Designing a minibinder against the methyltransferase NEP1

This site posed a problem of mixed chemistry. Its nonpolar side chains lay among arginines and lysines, which combine a charged tip with a greasy stem, and beside loops with exposed backbone. A binder had to cover the nonpolar surface without leaving polar groups stranded. The target was the ribosomal RNA small subunit methyltransferase NEP1 from Pleistophoridae, and the binder was a 71-residue helical protein.

Target sequence: MTKKIFFVIQEAPFAGTEKHRITQSRPSAPARPDITHHILLTIIDSPLYKANKCKVYIKTVNNILVEINEGTRIPRTMTRFMGLMRDVLRKLRIKSEDKTLMRVIKSKMDFPPGAVKIGMSHEGERICNEHFAADNVVLYVSAKQRGEDRFEDTDIRMKVSDYELSGAAAVGKAIYFIEGMLDIF

Starting binder sequence: SELDFDLDEDDLRAAEFTLRQLRQAKENGNFTEETKQQALDLLYFVFEAEGISDEMIEEIFQKLIRKVESD

Here is the predicted structure of the unmutated complex.
């Protein structure tokens, strides 16, 4: 039975104000970093996180890996969240006293051996107890606004509903399921 | 440091990190217009709030590209 969940919020976009760069070869809609923010708040506010049963990583569209240490609080407003992300991507670490709260990882994410990697995809299998049989599970959540995320680094794809949900809503349902399994209330 | 821009320590660190990202992309066979644009997007994201001009950001970017191309 799972003892630790590692959330990876991937395809997370962070870009500056691009008034003069909009017309390059990028005709698509503006970036949506608020999707990442909502997913983060859903995780951080959960009993699962408060019980110290999960850890969160952000993987940007530039393949930059940001580690958020357990117990770290995230700003509740979008403006302050963007400021925090700008700071961590500029300074590569955010510290408070003698503890690192967030840092950019310069190498690969290091999960415990045997960790099962699961992509949260509408095309996946319905969530069930067997998905959480291993001691460690990595849940990949897409922060894309549109388009398909293939979850190429994952062993399994899993869905929490037959309906398409926002990333935050899907994560909330997965967390509720895991909390029930672990008897966290 | 490989970079001689007149930047404070944190801004220089961000530029050096961006250089590392571009070098990794080239080593992986992924030094494309898309990955170059992603690096430029990152530089704008970080440097706009520091009051660094668009011209300076482009200068930094072009120097990083030239360094990777000369590897």
């Amino acid at each position: 039975m799972t003892k630790k969940i590692f959330f990876v919020i991937q395809e997370a976009p962070f870009a500056g104000t691009e008034k003069h760069r909009i017309t390059q070869s990028r005709p698509s809609a503006p970036a949506r970093p608020d999707i990442t923010h909502h997913i983060l708040l859903t995780i951080i506010d959960s009993p699962l996180y408060k019980a110290n049963k999960c850890k969160v990583y952000i993987k940007t569209v530039n393949n930059i890996l940001v580690e958020i240490n357990e117990g770290t609080r995230i700003p509740r407003t979008m403006t302050r969240f963007m400021g925090l992300m700008r700071d961590v991507l500029r300074k590569l670490r955010i510290k408070s006293e003698d503890k690192t709260l967030m840092r950019v990882i310069k190498s690969k994410m290091d999960f415990p051996p045997g960790a099962v990697k699961i992509g949260m995809s509408h095309e996946g299998e319905r969530i069930c107890n067997e998905h959480f049989a291993a001691d460690n599970v990595v849940l990949y959540v897409s922060a894309k606004q549109r388009g398909e995320d293939r979850f190429e680094d994952t062993d399994i794809r899993m869905k929490v509903s037959d309906y398409e949900l926002s990333g935050a809503a899907a994560v909330g349902k997965a967390i509720y399921f895991i909390e029930g399994m672990l008897d966290i209330f | 440091s490989e970079l001689d821009f007149d930047l404070d320590e944190d801004d220089l660190r961000a530029a050096e990190f961006t250089l590392r990202q571009l070098r990794q992309a080239k080593e992986n066979g992924n030094f494309t217009e898309e990955t170059k644009q992603q690096a430029l997007d990152l530089l704008y994201f970080v440097f706009e709030a520091e009051g660094i001009s668009d011209e300076m950001i482009e200068e930094i970017f072009q120097k990083l590209i030239r360094k990777v191309e000369s590897d």

All structures and effects on binding described here were computed, not measured. Every mutation was in the binder, and each variant was built on and compared with the current lead, initially the starting design.

Variant 1. Q24H replaced a helix 1 glutamine that only grazed target K106. The mutation was predicted to be tolerated, and the lead stayed as it was. Histidine found no lasting partner, and binder R20 lost a hydrogen bond to the backbone of target K106. Neither contact seemed to matter much.

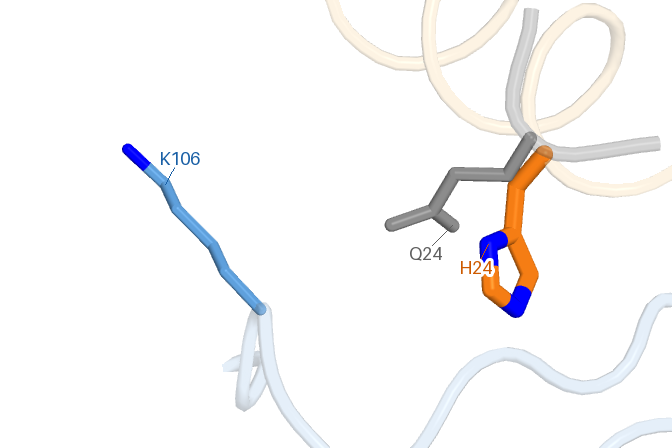
Q24H is shown near target K106, with the old side chain gray, the new one orange and target residues blue. These views use one predicted model apiece and draw its polar contacts as dashes; the text counts only contacts that most of the models share.

Variant 2. E34D+E50K+E58G changed three glutamates. E50, in helix 2, had formed a salt bridge with target R90, while E34 and E58 had no steady partners. The prediction was severely damaging, and the set was dropped. K50 placed a positive charge beside target R90, although binder D54 gained a hydrogen bond to target H20. Repulsion was a plausible cause, but glycine could also have weakened helix 3, and no mutation was tested alone.

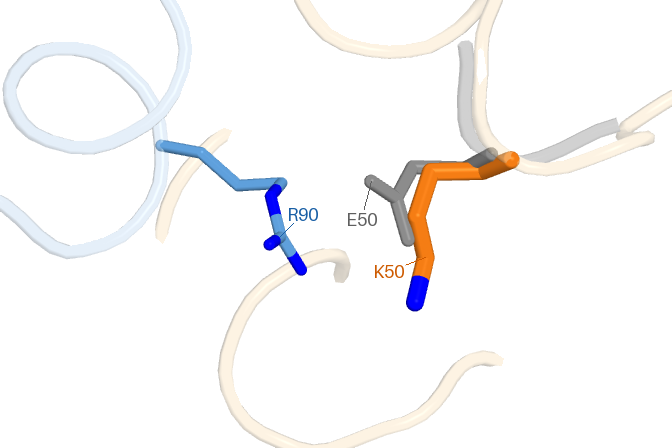
E50K is shown with target R90.

Variant 3. E34I altered a helix 2 position with no regular target contact. It was predicted to be damaging and was discarded. Isoleucine made no contact either. Binder L42 took over from D41 against target A15, and binder F45 lost touch with target M85. The helix may have shifted, but the local contacts did not explain the result.

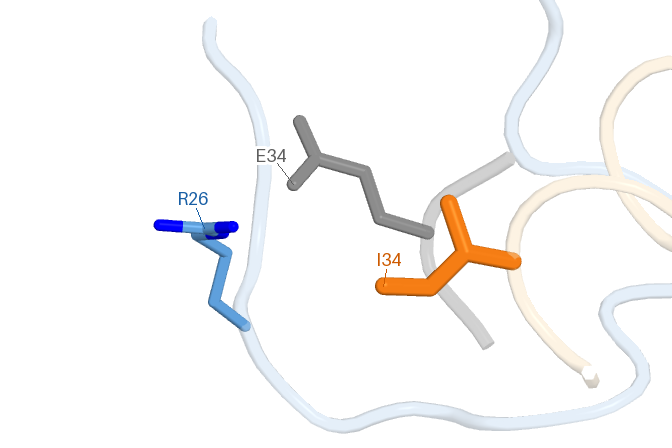
E34I is shown with target R26.

Variant 4. R13K+E58A changed a helix 1 arginine that rested against target K91 and L92, along with the unengaged E58. The pair proved damaging in the prediction and was not kept. K13 only brushed target R90, K91 and L92, and A58 touched nothing. Since lysine preserved the charge, arginine's longer reach and flat tip may have mattered, though E58A could have contributed.

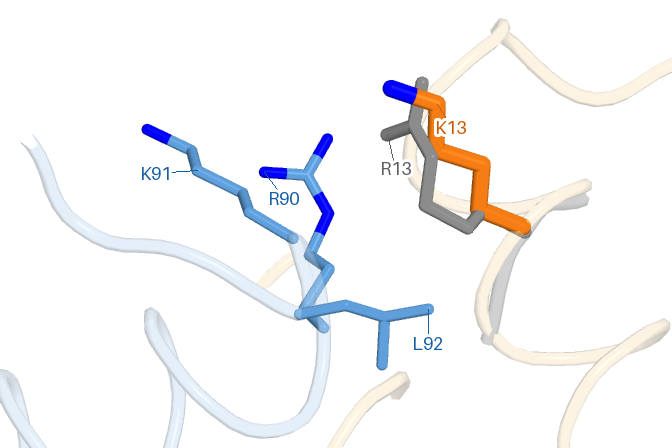
R13K is shown with target R90, K91 and L92.

Variant 5. D10G removed a helix 1 side chain that lay against target R90 and K91. This single mutation was predicted to be severely damaging and was rejected. Glycine kept only a faint contact with target R90. Aspartate probably supplied both a close fit and a favorable charge beside these basic residues, and glycine may also have loosened the helix.

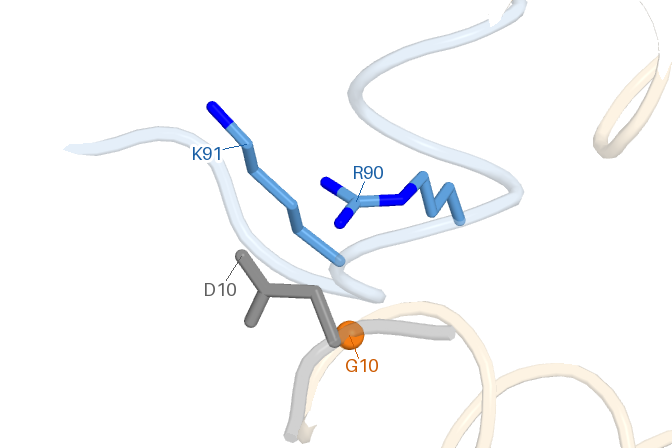
D10G is shown with target R90 and K91.

Variant 6. A14L+F45A+E50Q changed two neighbors of target R90, A14 and E50, together with F45, which sat in helix 2 among target F14, A15, M82, M85, R86 and L89. The combination was predicted to be severely damaging and went no further. No reliable bound arrangement emerged, so new contacts could not be read. Emptying the nonpolar pocket was a likely cause, although crowding by leucine or the lost charge could have added to it.

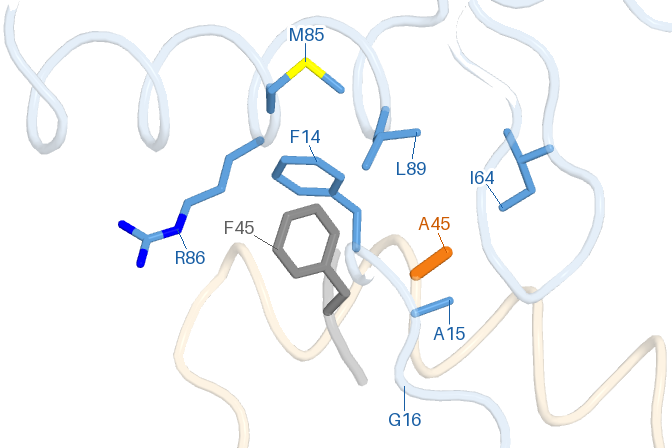
F45A is shown with target F14, A15, M85, R86 and L89.

Variant 7. R13D+A14D put two acids into helix 1, where R13 had touched target K91 and L92, and A14 had touched target R90. Its predicted effect was severely damaging, so the lead was unchanged. The binder could not be placed with confidence. Acids might seem suited to a basic patch, but these positions may have faced mostly hydrocarbon, where burying a carboxylate is costly.

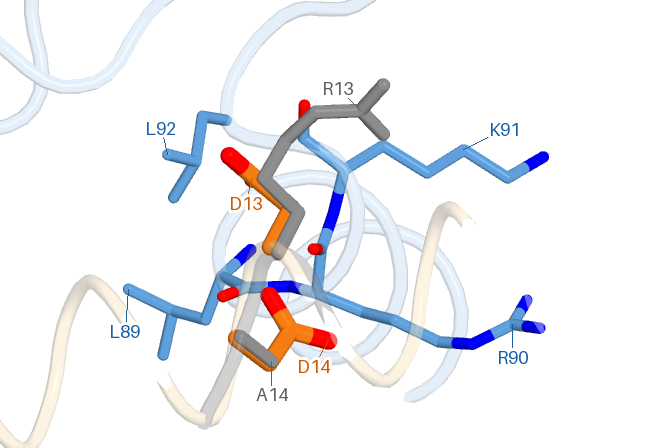
R13D+A14D is overlaid on the earlier design's pose, beside target L89, R90, K91 and L92.

Variant 8. D11S+D41S+D54A removed three acids. D11 had formed a salt bridge with target R90, D41 had lain against target A15, and D54, in helix 3, had skimmed target H20. The set was predicted to be advantageous and became the current lead. S11 hydrogen-bonded to target R90, S41 kept the A15 contact and added a backbone-to-backbone hydrogen bond with target G16, and A54 had no partner. A closer approach to that loop may have helped, but credit could not be divided among the mutations.

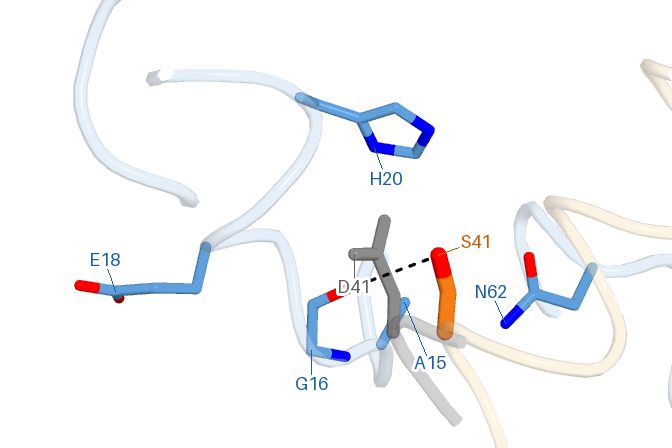
D41S is shown with target A15, G16, E18, H20 and N62.

Variant 9. D10Y+S41I enlarged two residues: D10, beside target R90 and K91, and S41, beside target A15 and G16. Severely damaging was the predicted verdict, and both mutations were dropped. The complex had no dependable pose. Tyrosine removed a charge that may have been useful, and branched isoleucine may have obstructed the backbone pairing, so either could have been responsible.

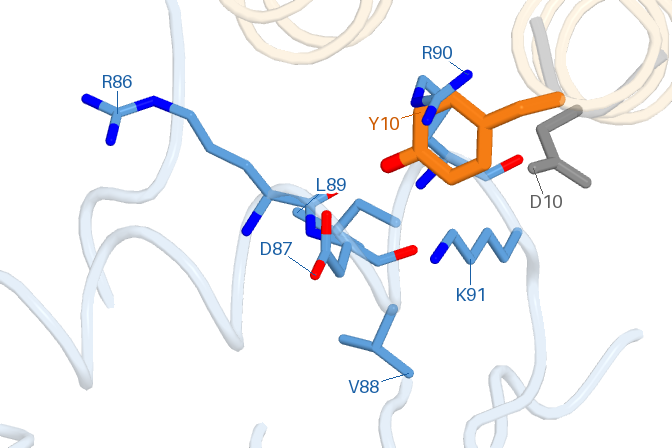
D10Y is overlaid on the earlier design's pose, near target residues R86 through K91.

Variant 10. Q38L replaced a helix 2 glutamine that leaned on target N62. The mutation was predicted to be advantageous and was carried forward. L38 settled against target V61, a hydrogen bond involving backbone linked it to target N62, and binder Y44 reached target E18. Leucine probably offered the valine a better nonpolar partner than an amide could.

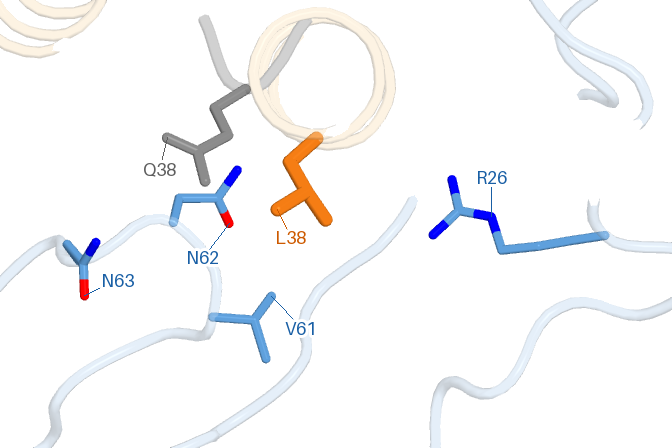
Q38L is shown with target V61, N62 and N63.

Variant 11. R20W+S41D replaced a helix 1 arginine that sat near the like charge of target K106, and restored aspartate where S41 paired with the backbone of target G16. The prediction rated this advantageous, making it the current lead. W20 lay against target K106, while D41 kept the backbone bond and contacted target A15. Binder E55 also met target I22, and Y44 left target E18. Trading repulsion for an aromatic face against lysine was a plausible benefit, though not an isolated one. The backbone bond evidently did not require serine.

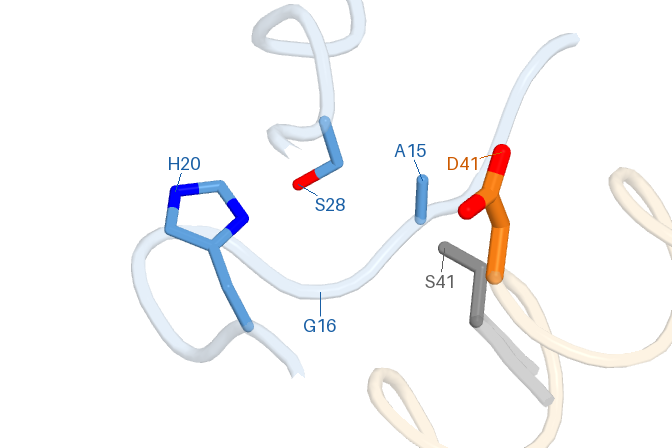
S41D is shown with target A15, G16, H20 and S28.

Variant 12. E50V+E58Y changed the glutamate bridging to target R90 and another that just reached target R21. The pair was predicted to be tolerated and was not adopted. V50 still touched target R90, Y58 met target H20, and binder Q37 engaged target H20, R21 and I22, while E55 lost target I22. The salt bridge thus seemed dispensable here, although the new contacts may have offset its loss.

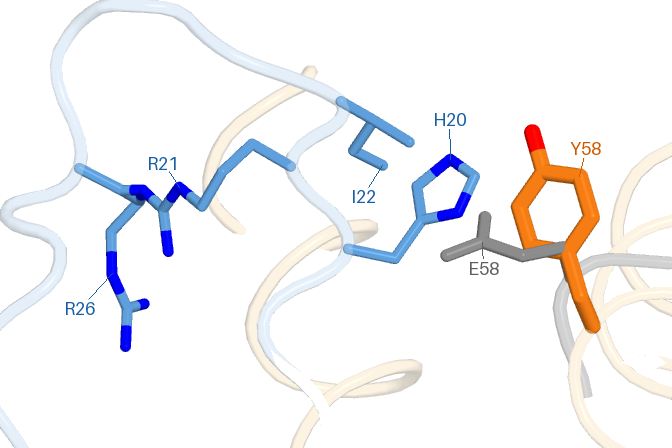
E58Y is shown with target H20, R21, I22 and R26.

Variant 13. Q21N+A25Q altered helix 1, where Q21 rested on target I64 and A25 had no partner. Together they were predicted to be advantageous, and both entered the lead. N21 hydrogen-bonded to the backbone of target N62, while Q25 lightly touched target N62 and N63. The shorter amide may have been better placed to satisfy that backbone, although its effect was not separated from that of Q25.

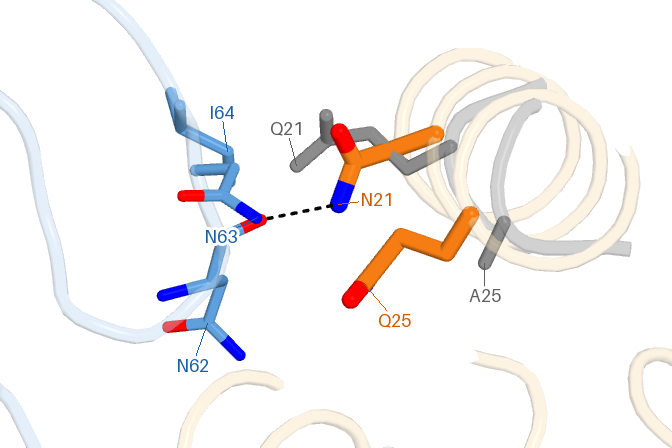
Q21N+A25Q is shown with target N62, N63 and I64.

Variant 14. Y44L removed a helix 2 tyrosine that lay against target H20 and R21 and hydrogen-bonded to the backbone of target H20 and I22. The swap was tolerated, by prediction, and the lead kept tyrosine. L44 contacted target G16, E18, K19 and I22. Binder D41 switched its salt bridge from target R21 to K19, and binder Q37 and E48 gained hydrogen bonds to the same loop. This loop appeared able to rearrange around different side chains.

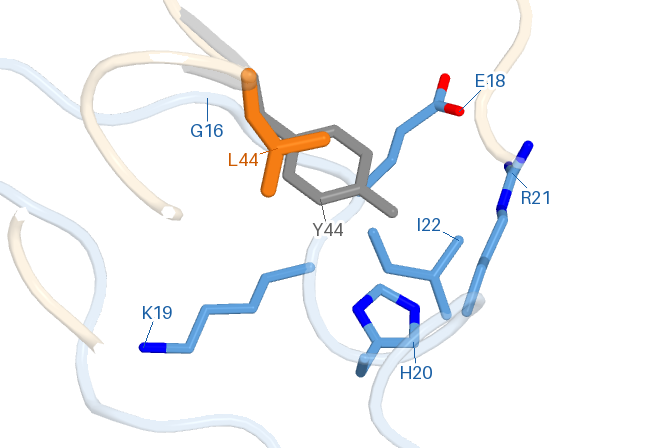
Y44L is shown with target G16 and residues E18 through I22.

Variant 15. R13H+Q25K+D41E changed R13, which touched target L92; Q25, which grazed target N62 and N63; and D41, which engaged target A15, G16 and R21. The set was predicted to be damaging and was set aside. H13 barely reached target R90 and L92, and binder F45 lost a backbone hydrogen bond with target R86. Yet K25 bonded to the backbone of target N62, and E41 kept the old contacts while adding a salt bridge to target R26. Weaker contact at position 13 echoed variant 4, but the cause remained uncertain.

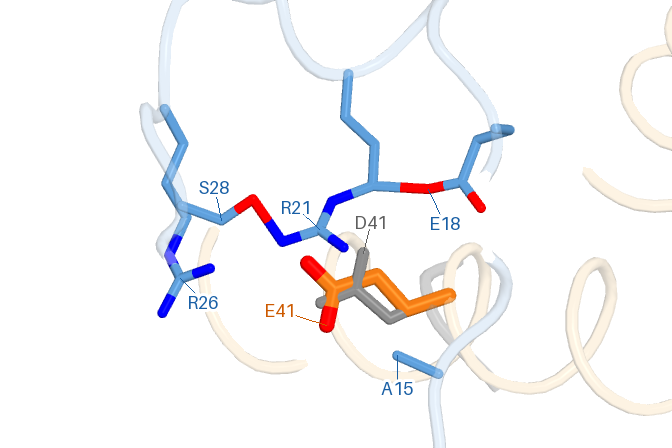
D41E is shown with target A15, R21 and R26.

Variant 16. Q37E+A54S changed Q37, at the fringe of target R21, and A54, which now rested against target I22. The predicted outcome was neutral: both were tolerated together, and neither was kept. E37 only skimmed target R21 and R26, and S54 had no steady contact. An acid so loosely placed near arginines probably gained little over remaining in water.

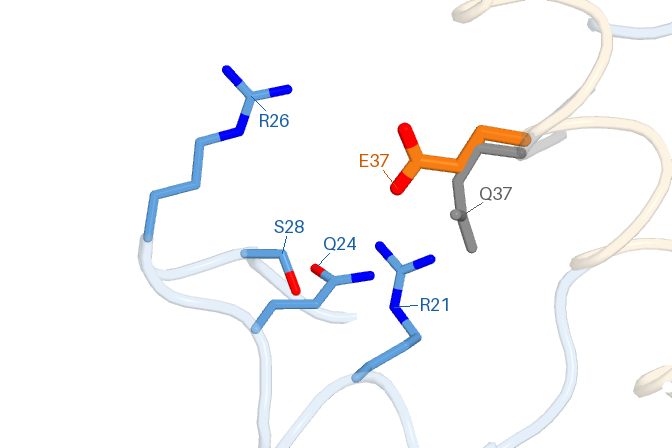
Q37E is shown with target R21, Q24, R26 and S28.

Variant 17. D41E+V46L lengthened two helix 2 residues. D41 had engaged target A15, G16 and R21, and V46 had sat against target L89 and R90. The pair was predicted to be damaging, and the lead stood. E41 only grazed target F14, A15 and G16. L46 kept target L89 and made a backbone hydrogen bond with R90, but binder D8 lost its salt bridge to target R90, and D10 lost target R90 and K91. New contacts from binder N21 and E48 apparently did not compensate. The extra bulk may have displaced the binder from the basic patch.

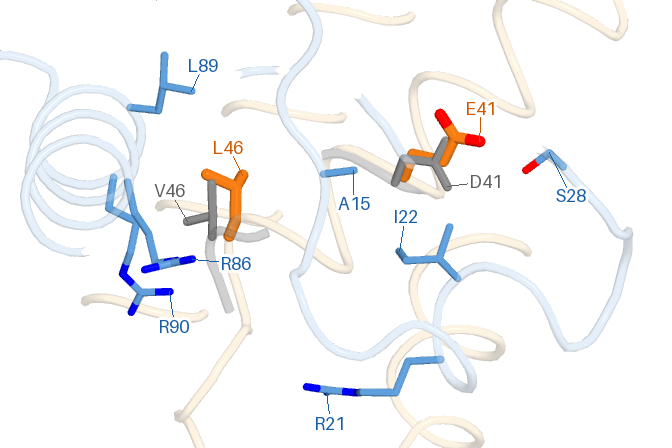
D41E+V46L is shown with target A15, R21, R86, L89 and R90.

Variant 18. Q25N+F45L+E58P changed the lightly engaged Q25, the pocket-filling F45, and E58, which now hydrogen-bonded to target T23. Predictions found the combination severely damaging, and it was not retained. L45 still touched target F14, A15 and R86 but no longer M82, M85 or L89, while N25 and P58 had no partners. Binder L38 gained contact with target N62, but D41, L42 and Y44 each lost an interaction. Leucine probably underfilled the pocket, and proline may also have disrupted helix 3.

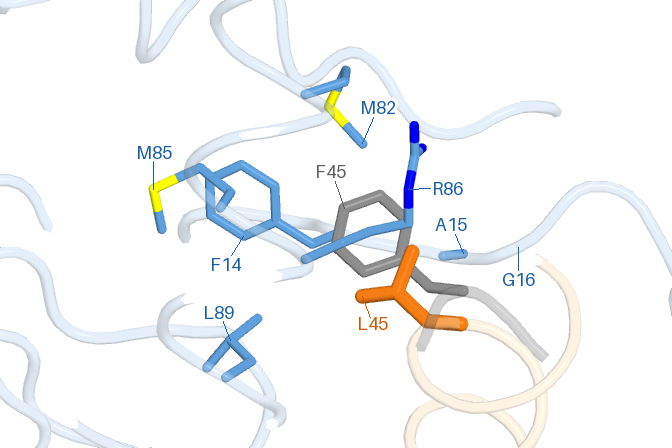
F45L is shown with target F14, A15, M82, M85, R86 and L89.

The best design overall was variant 13, which carried D11S+R20W+Q21N+A25Q+Q38L+D54A relative to the start. It was predicted to be far better than the starting design, with a confidently modelled interface.

Final binder sequence: SELDFDLDEDSLRAAEFTLWNLRQQKENGNFTEETKQLALDLLYFVFEAEGISAEMIEEIFQKLIRKVESD

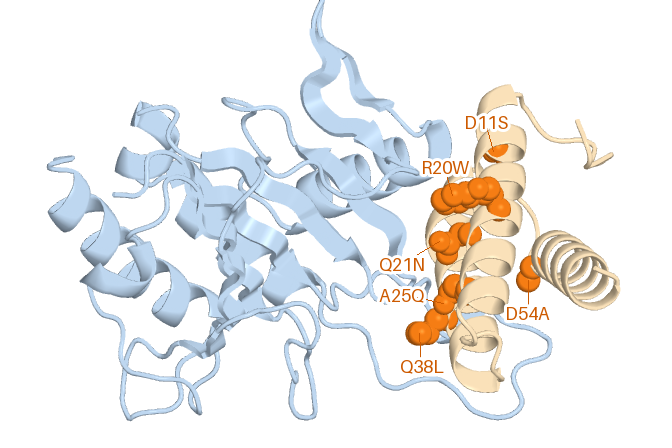
The final complex is shown with the target pale blue, the binder pale orange and side chains that differ from the start as orange spheres.

The predictions favored a nonpolar center with closely fitted polar edges. Binder F45 filled the pocket around target F14, M82, M85 and L89, with V46 alongside, and both variants that shrank it did very poorly, though each carried other mutations. Binder F17, never varied, covered target I64, L92 and V104. Around target R90, K91 and L92, the favored set was aspartate at binder position 10, arginine at 13 and a small alanine at 14, while a neutral hydrogen-bonding serine served at 11. Elsewhere the predictions favored leucine at 38 against target V61, an aromatic at 20 against target K106, a short amide at 21 for the backbone of target N62, and aspartate or serine at 41 beside target G16. Positions 24 and 44 accepted substitutions.

The clearest things to avoid were glycine at 10 and, for less evident reasons, isoleucine at 34. Combined mutations also cautioned against acids at 13 and 14, a positive charge at 50, larger residues at 41 and 46, and glycine or proline at 58. Overall, the predictions favored side chains that fitted their local surface over simply adding acid to a basic target.